Q: The target is an arginase from Alphaproteobacteria: MFAGSGDFHHVSPLLIERAIAASDAGPVTVVHFDNHPDWVRFENGLHCGSWVGRAARLPGVAKVITVGVCSGDIDRPETKQADLRLVAEGRVELYPYRAPDGGPILRIGDRSWPSMVAMGQDGFLNLLASRIETDAVYVTIDKDVLCDDDAVTNWDQGRLRLDGLERLVRAVAERARLIGADVVGDWSPPRYGPDLLSNLLKRGEAFLDQPRGGAPGDLSRINEATNLRLLSLFSEVAR

The starting minibinder is: MKEKEVEEKAKKIFEDEREILRELIKKSDYPDFTEEEIEELDENMYKRIKLFLEHGFDDTVIRVGMINFDDFNPDKRR

A model of the two together, with the target as the first chain:
Amino acid sequence: MFAGSGDFHHVSPLLIERAIAASDAGPVTVVHFDNHPDWVRFENGLHCGSWVGRAARLPGVAKVITVGVCSGDIDRPETKQADLRLVAEGRVELYPYRAPDGGPILRIGDRSWPSMVAMGQDGFLNLLASRIETDAVYVTIDKDVLCDDDAVTNWDQGRLRLDGLERLVRAVAERARLIGADVVGDWSPPRYGPDLLSNLLKRGEAFLDQPRGGAPGDLSRINEATNLRLLSLFSEVAR
Amino acid sequence: MKEKEVEEKAKKIFEDEREILRELIKKSDYPDFTEEEIEELDENMYKRIKLFLEHGFDDTVIRVGMINFDDFNPDKRR
């Protein structure tokens, strides 16, 4: 599903549940490409910053692997309401693009993972494939994982190139049966609703951090080209 | 495909996908999506479907990201 802005990433647990129920494929690994880990605890609902905790706890989800994070959410995550129990239990793995201290390793409690920069493209591709321990996989992509050339979103962009993302998705789908996928991270005009305002506050971003430039047409062309390539990729690997 | 044909086909696919998504939301134990969120989801689904039809993707491929990939053509697996 192409759901639009990253504000809709909390649709993914519904789509994952449906994909599991329809596939009879057994346990699934969720491969989550995002500039944000979306692992905040949220006691009274679900929003785009908290959905990973819900997904990781679904019956039939073995783990969530988050890939490509550059955001500050991974710097001192205990001060940012991160659901670190999931990390401690091995139900969430996180491979940042770059560690917060600039070093090669992200450390959270007793868990550690190399960064994508430290592994290099081919090294990381092989590592990611090795971490898929199920016969089934679900892929969810927030386009804010991508560099500015490949997507324009309402949030801070990551550093992954689209051709790099395509290679990783092919490797994932070669390792396990792809049972479903979704894409978020289009640009939208700011909207004021309880969930959007709450989400902006929880990410520590004010209205001023959203993209301000460009005619919507230019933003639309970049994201449309990426969406077309991602749909073509999913058609290729779902065979 | 003519622009009118794209619009008619996009509307049909959109109505089917919107029904599926609303059934998923209704069956969930999540808090309700806001009216503004539902309106944005509807707009995004329609724009996506129209874009993909304009670029020659068929209904099965357009729907694949919404539902399990095998559901549209189970006979291809036999």
């Amino acid at each position: 599903m192409f759901a639009g802005s990253g504000d809709f990433h909390h649709v993914s647990p519904l789509l994952i549940e449906r994909a599991i129920a329809a596939s009879d494929a057994g346990p699934v690994t969720v491969v989550h490409f995002d500039n944000h880990p979306d692992w905040v605890r949220f006691e009274n609902g679900l929003h785009c910053g908290s959905w990973v905790g819900r997904a990781a706890r679904l019956p039939g989800v073995a783990k969530v692997i988050t890939v490509g994070v550059c955001s500050g959410d991974i710097d001192r995550p205990e001060t940012k309401q991160a659901d670190l129990r999931l990390v401690a239990e091995g139900r969430v793995e996180l491979y940042p693009y770059r560690a917060p201290d600039g070093g090669p390793i992200l450390r959270i409690g007793d868990r550690s993972w190399p960064s994508m920069v430290a592994m290099g493209q081919d090294g990381f591709l092989n590592l990611l494939a090795s971490r898929i321990e199920t016969d089934a996989v679900y892929v969810t992509i927030d386009k804010d994982v991508l560099c500015d050339d490949d997507a324009v979103t309402n949030w801070d962009q990551g550093r992954l190139r689209l051709d790099g993302l395509e290679r990783l998705v092919r490797a994932v789908a070669e390792r396990a049966r792809l049972i479903g996928a979704d894409v978020v991270g289009d640009w939208s005009p700011p909207r004021y609703g309880p969930d959007l305002l709450s989400n902006l506050l929880k990410r520590g971003e004010a209205f001023l951090d959203q993209p301000r430039g460009g005619a919507p047409g230019d933003l639309s062309r970049i994201n449309e080209a990426t969406n077309l390539r991602l749909l073509s990729l999913f058609s290729e690997v779902a065979r | 495909m003519k622009e009118k044909e794209v619009e008619e086909k996009a509307k049909k696919i959109f109505e089917d996908e919107r029904e599926i998504l609303r059934e998923l939301i209704k069956k969930s134990d999540y808090p309700d999506f806001t009216e503004e969120e539902i309106e944005e989801l509807d707009e995004n689904m329609y724009k996506r479907i129209k874009l993909f039809l304009e670029h020659g993707f068929d209904d099965t491929v357009i729907r694949v990201g919404m539902i399990n990939f095998d559901d549209f053509n189970p006979d291809k697996r036999r």

A: All structures and binding effects here are computed estimates that only experiments could confirm.

Q: In the binder's second helix, Arg48 rests against target Phe2. What does Arg48→Asn do?

A: It is predicted to improve binding, and this variant becomes the template. Asn48 keeps the Phe2 contact and adds a hydrogen bond to target Asn227, probably because its short amide fits the polar partner better.

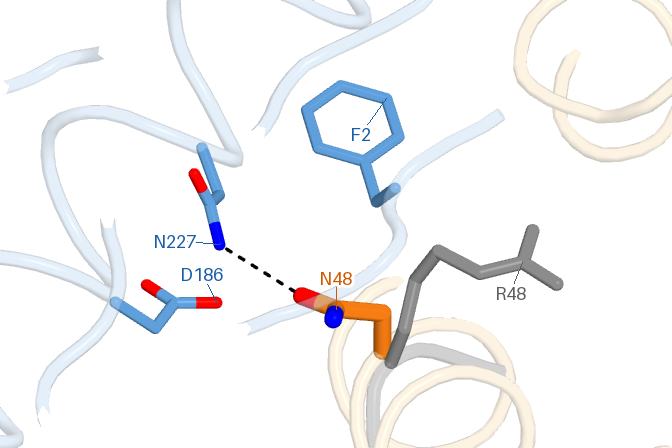
Arg48→Asn beside target Phe2, Asp186 and Asn227, with the old side chain gray, the new one orange and target residues blue. Throughout, dashed lines are the polar contacts of just the one model drawn; the text counts only contacts that most of the models share.

Q: What about Glu37→Lys, Leu51→Met and Phe52→Tyr on that helix? Glu37 touches target Phe8, Leu51 touches Glu224 and Leu228, and Phe52 meets Phe2, Asn227, Leu228 and Leu231.

A: Predicted affinity decreases sharply. Lys37 and Tyr52 keep the old partners, but Met51 loses target Leu228, and binder Asn48 loses both its contacts. A hydroxyl may suit this largely hydrophobic patch poorly, though no mutation is isolated.

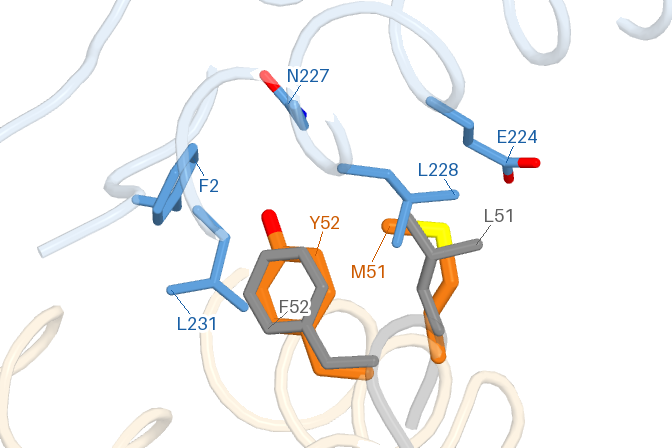
Phe52→Tyr and Leu51→Met with target Phe2, Glu224, Asn227, Leu228 and Leu231.

Q: The binder's loop residue Phe69 lies across target Leu178 through Ala181 and Ala238. How does Phe69→Asp fare?

A: It is expected to be a weaker binder. Asp69 leaves that patch for a salt bridge with target Arg18, which apparently does not compensate for the lost contacts.

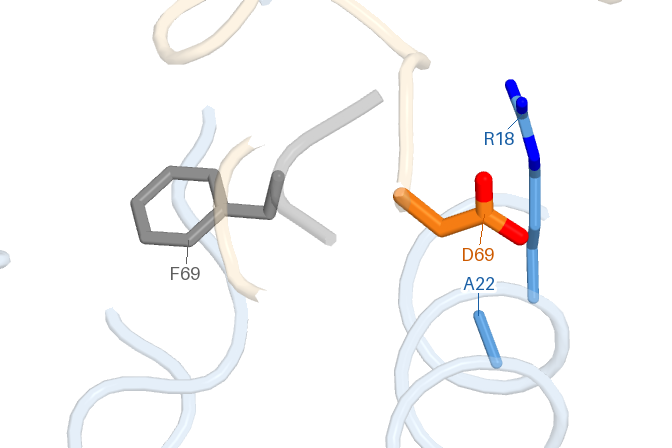
Phe69→Asp near target Arg18 and Ala22, with the old binder laid onto the new pose.

Q: And Asp32→Lys, at a binder loop position with no lasting target contact?

A: Predicted affinity is essentially unchanged, so the template stays. Lys32 finds no partner either, which may explain why the charge reversal is tolerated.

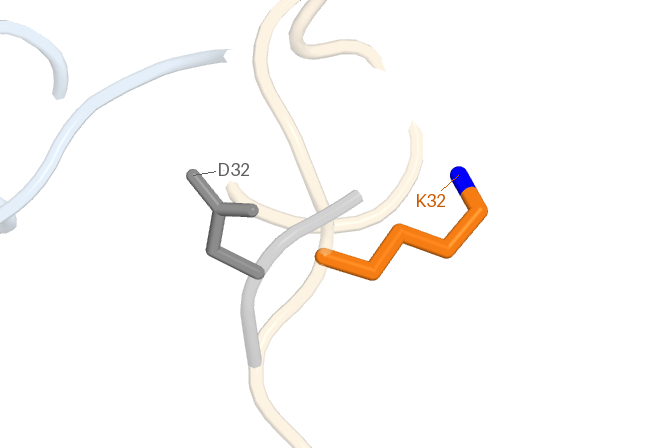
Asp32→Lys, with the old binder laid onto the new pose and no target residue close enough to draw.

Q: Next come Pro31→Val, Ile67→Phe and Phe69→Val, all in loops. Pro31 touches target Gly45, Ile67 meets Met1, Leu15 and Arg18, and Phe69 covers the patch around Ile179.

A: Binding is predicted to stay about level, and none is kept. Val31 reaches target Leu14, while binder Tyr30 gains a hydrogen bond to target Glu17. Phe67 keeps its neighbours but loses a backbone hydrogen bond to Arg18, and Val69 retains only Ile179. Gains and losses may cancel.

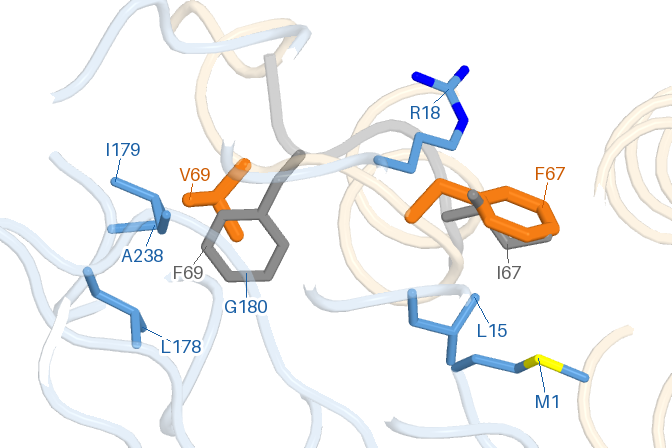
Phe69→Val and Ile67→Phe with target Met1, Leu15, Arg18, Ile179 and Ala238.

Q: What of Phe52→Tyr, Phe57→Tyr and Phe69→Leu? Phe52 and loop residue Phe57 share target Leu228 and Leu231, Phe57 also touches Ser232, and Phe69 lies by Ile179.

A: This variant is expected to be a much weaker binder. The pose shifts: Tyr52 loses target Phe2 and Asn227, Tyr57 holds only Leu231, and Leu69 just grazes Ile179. Added hydroxyls may disturb the packing around the target leucines, but the cause cannot be separated from the Leu69 change.

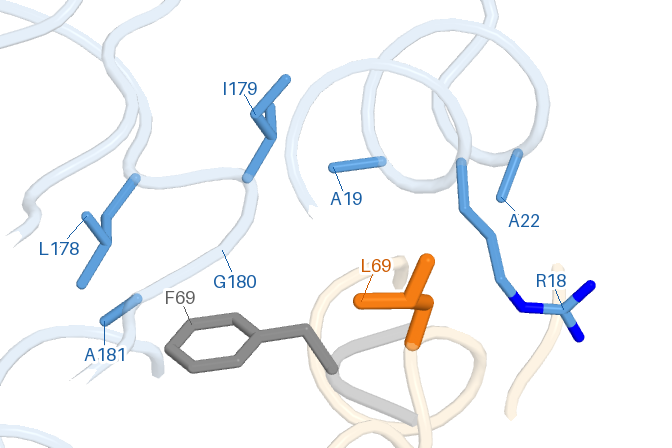
Phe69→Leu near target Arg18, Ala22 and Leu178 through Ala181.

Q: In a binder loop, Tyr30 touches target Leu14, Leu46 and Arg54, and Phe33 touches His10 and Val11. Val64, in the third helix, skims Phe234, Ser235 and Ala238. What follows from Tyr30→Ser, Phe33→His and Val64→Arg?

A: Predicted affinity hardly moves, and the template stands. Ser30 hydrogen-bonds to the backbone of target Leu46, His33 keeps His10, and Arg64 brushes Ala238 and Arg239. The new bond may offset the lost aromatic contacts.

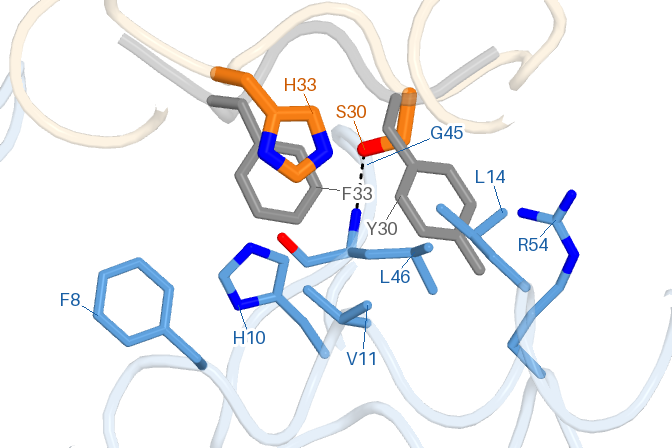
Tyr30→Ser and Phe33→His with target His10, Val11, Leu14, Leu46 and Arg54.

Q: How about Glu40→Val, Leu51→Pro and Val64→Ile? Glu40, in the second helix, touches target Phe8, hydrogen-bonds to Ser188 and pairs with Arg191. Leu51 meets Glu224 and Leu228, and Val64 sits loosely by Phe234.

A: Together they are predicted to impair binding severely. Val40 keeps only target Phe8, Pro51 only Glu224, and Ile64 has no stable contact. Lost polar bonds and a proline straining the helix are both plausible causes.

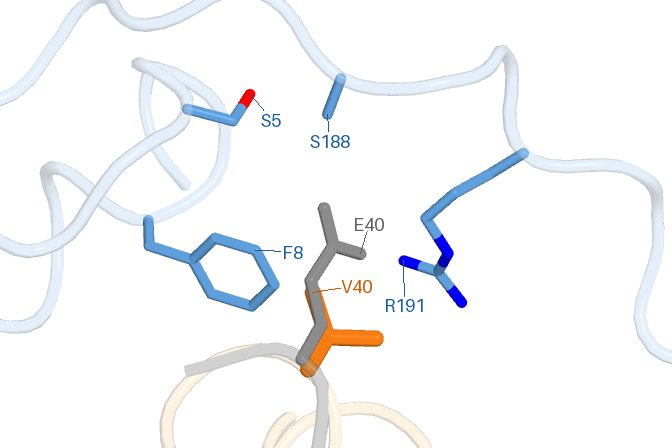
Glu40→Val with target Ser5, Phe8, Ser188 and Arg191.

Q: Now Pro31→Val, Asn73→Val and Arg78→Gln. Pro31 touches target Gly45, while in the binder's tail Asn73 grazes Arg177 and Arg78 has no regular partner.

A: Predicted affinity increases, and all three mutations enter the template. Val31 meets target Leu14, Val73 meets Ala238, and Gln78 stays free. Binder Tyr30 again bonds to target Glu17, and binder Phe33 reaches Phe8. Extra hydrophobic contact probably helps, though no single mutation can be credited.

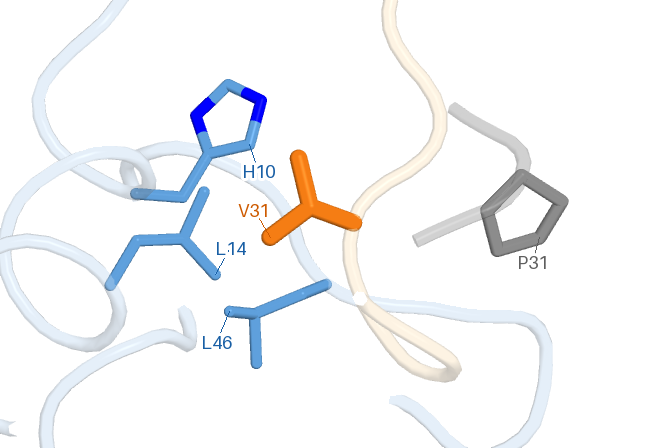
Pro31→Val near target His10, Leu14 and Leu46, with the old binder laid onto the new pose.

Q: Binder Asn48 touches target Phe2 and hydrogen-bonds to Asn227. What happens with Asn48→Leu?

A: The result is expected to be a far weaker binder. Leu48 touches both residues but cannot form the hydrogen bond. Since arginine also lacked it, that bond likely matters more than hydrophobic bulk here.

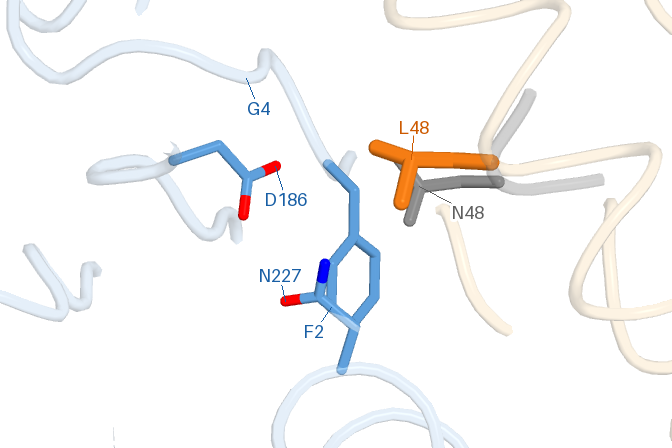
Asn48→Leu with target Phe2, Gly4, Asp186 and Asn227.

Q: And Phe69→Asn, where the ring covers target Leu178, Ile179, Gly180 and Ala238?

A: No appreciable change in binding is predicted, and Phe69 stays. Asn69 only brushes target Ile179 and Gly180, so the ring's contacts seem dispensable in this variant.

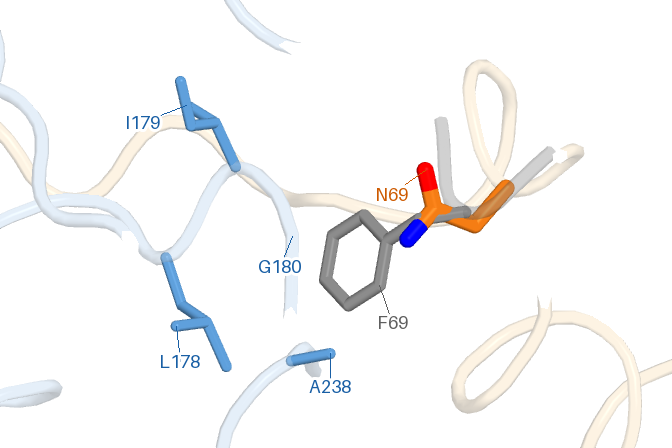
Phe69→Asn with target Leu178, Ile179, Gly180 and Ala238.

Q: Leu24, in the binder's first helix, leans on target Leu14 and Arg18. What does Leu24→Asn do?

A: It is predicted to impair binding greatly. Asn24 makes only glancing contact with either. A shorter, polar side chain probably cannot cover the leucine and the arginine's hydrocarbon stem.

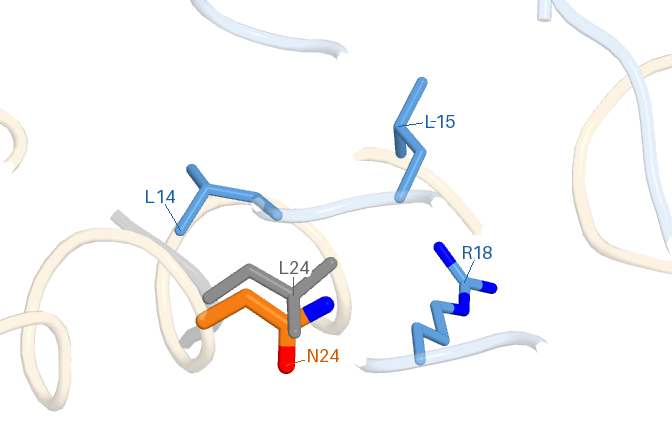
Leu24→Asn with target Leu14, Leu15 and Arg18.

Q: What about Glu37→Trp, Leu51→Lys and Ile67→Trp? Glu37 touches target Phe8, Leu51 touches Glu224 and Leu228, and Ile67 touches Met1 and Leu15.

A: Predicted affinity decreases steeply. Trp37 adds target His10, Val11 and a hydrogen bond to the Asp7 backbone, and Lys51 forms a salt bridge with Glu224. However, Lys51 loses Leu228, Trp67 loses Met1, and binder Leu24 and Tyr30 lose target Leu14 and Glu17, respectively. These losses may outweigh the gains.

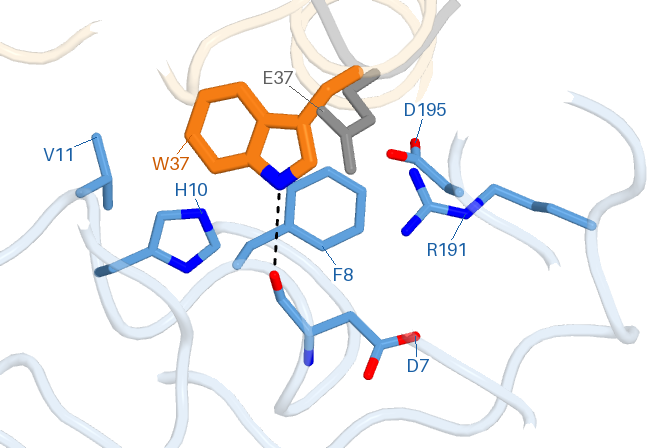
Glu37→Trp with target Asp7, Phe8, His10 and Val11.

Q: Then Phe33→Gln, Asn44→His and Val64→Asp? Phe33 touches target Phe8, His10 and Val11, and Val64 touches Phe234. Asn44, in the second helix, lies by Gly4 and hydrogen-bonds to the Ala3 backbone.

A: This combination is expected to be a weaker binder. Gln33 bonds to target His10 but loses Val11, His44 trades the Ala3 bond for one to Ser188, and Asp64 loses Phe234. The new polar bonds seem not to repay what is lost.

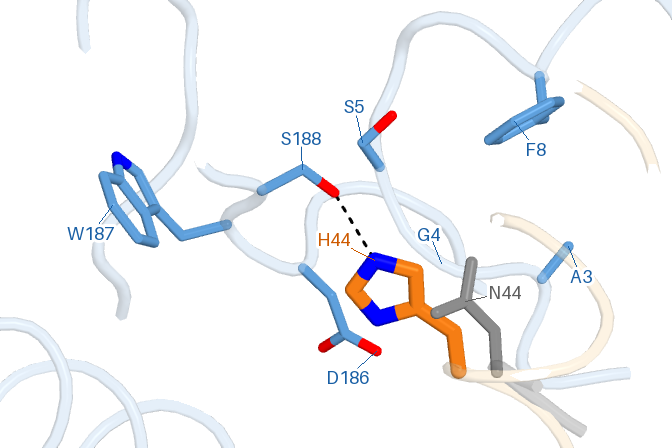
Asn44→His with target Ala3, Gly4, Asp186 and Ser188.

Q: How does Phe69→Leu fare alone, replacing the ring that lies on target Leu178 through Gly180 and Ala238?

A: Predicted affinity decreases. Leu69 holds no lasting target contact. Yet asparagine gave up most of the same contacts without penalty, so contacts alone do not explain this.

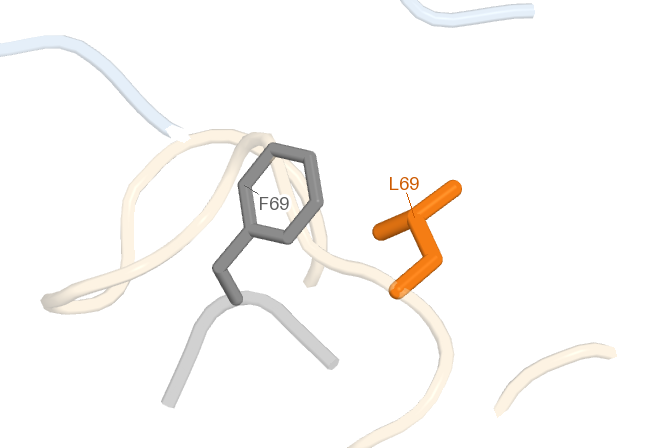
Phe69→Leu, with the old binder laid onto the new pose and no target residue close enough to draw.

Q: What of Asp29→Glu, Glu40→Val and Phe57→Tyr? Loop residue Asp29 grazes target Arg54, Glu40 touches Phe8 and pairs with Arg191, and Phe57 meets Leu228, Leu231 and Ser232.

A: They are predicted to impair binding. Glu29 has no stable partner, Tyr57 keeps its neighbours, and Val40 touches target Phe8 and Arg191 without the salt bridge. That missing charge pair is a plausible cause, though not isolated.

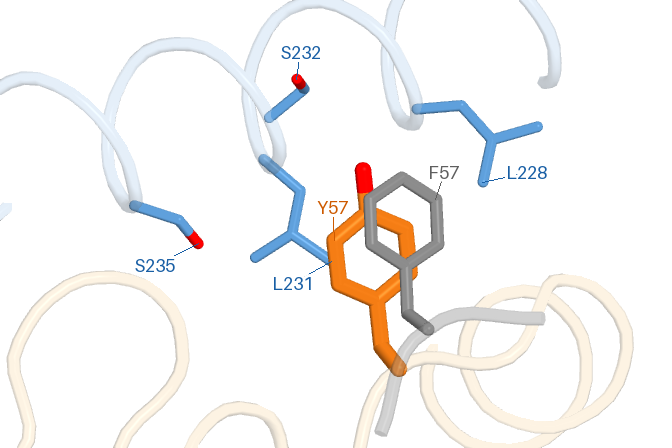
Phe57→Tyr with target Leu228, Leu231, Ser232 and Ser235.

Q: Binder Val31 sits against target Leu14. What is the effect of Val31→Glu?

A: The variant is expected to be a weaker binder. Glu31 leaves target Leu14, as does binder Leu24, and binder Tyr30 loses its bond to target Glu17. A charge probably suits this hydrophobic cluster poorly.

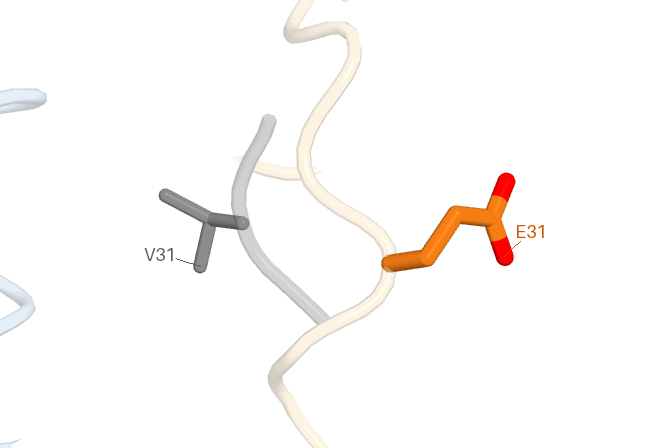
Val31→Glu, with the old binder laid onto the new pose and no target residue close enough to draw.

Q: Which design is best overall?

A: The template carrying Arg48→Asn, Pro31→Val, Asn73→Val and Arg78→Gln has a confidently modelled interface and is expected to be a much stronger binder than the start: MKEKEVEEKAKKIFEDEREILRELIKKSDYVDFTEEEIEELDENMYKNIKLFLEHGFDDTVIRVGMINFDDFVPDKRQ

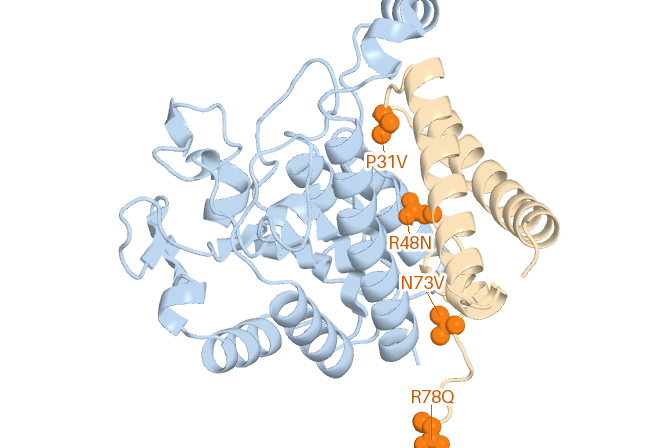
The final complex, with the target pale blue, the binder pale orange and side chains that differ from the start as orange spheres.

Q: What does this target want from a binder?

A: The clearest predictions favor a short amide at binder position 48, bonding to target Asn227, and hydrophobic side chains at 24 and 31 against target Leu14. Less directly, since these changed only in combinations, they favor binder Leu51, Phe52 and Phe57 over target Leu228 and Leu231, Glu40 paired with target Arg191, Asn44 bonded to the target's Ala3 backbone, and Val73 by target Ala238.

Binder position 32 tolerates either charge, while 69 accepts phenylalanine or asparagine but does worse with aspartate or leucine. The predictions also argue against leucine or arginine at 48, asparagine at 24, glutamate at 31 and, more tentatively, tyrosine at 52 or 57 and replacing Leu51. A new salt bridge does not appear to make up for lost hydrophobic contact.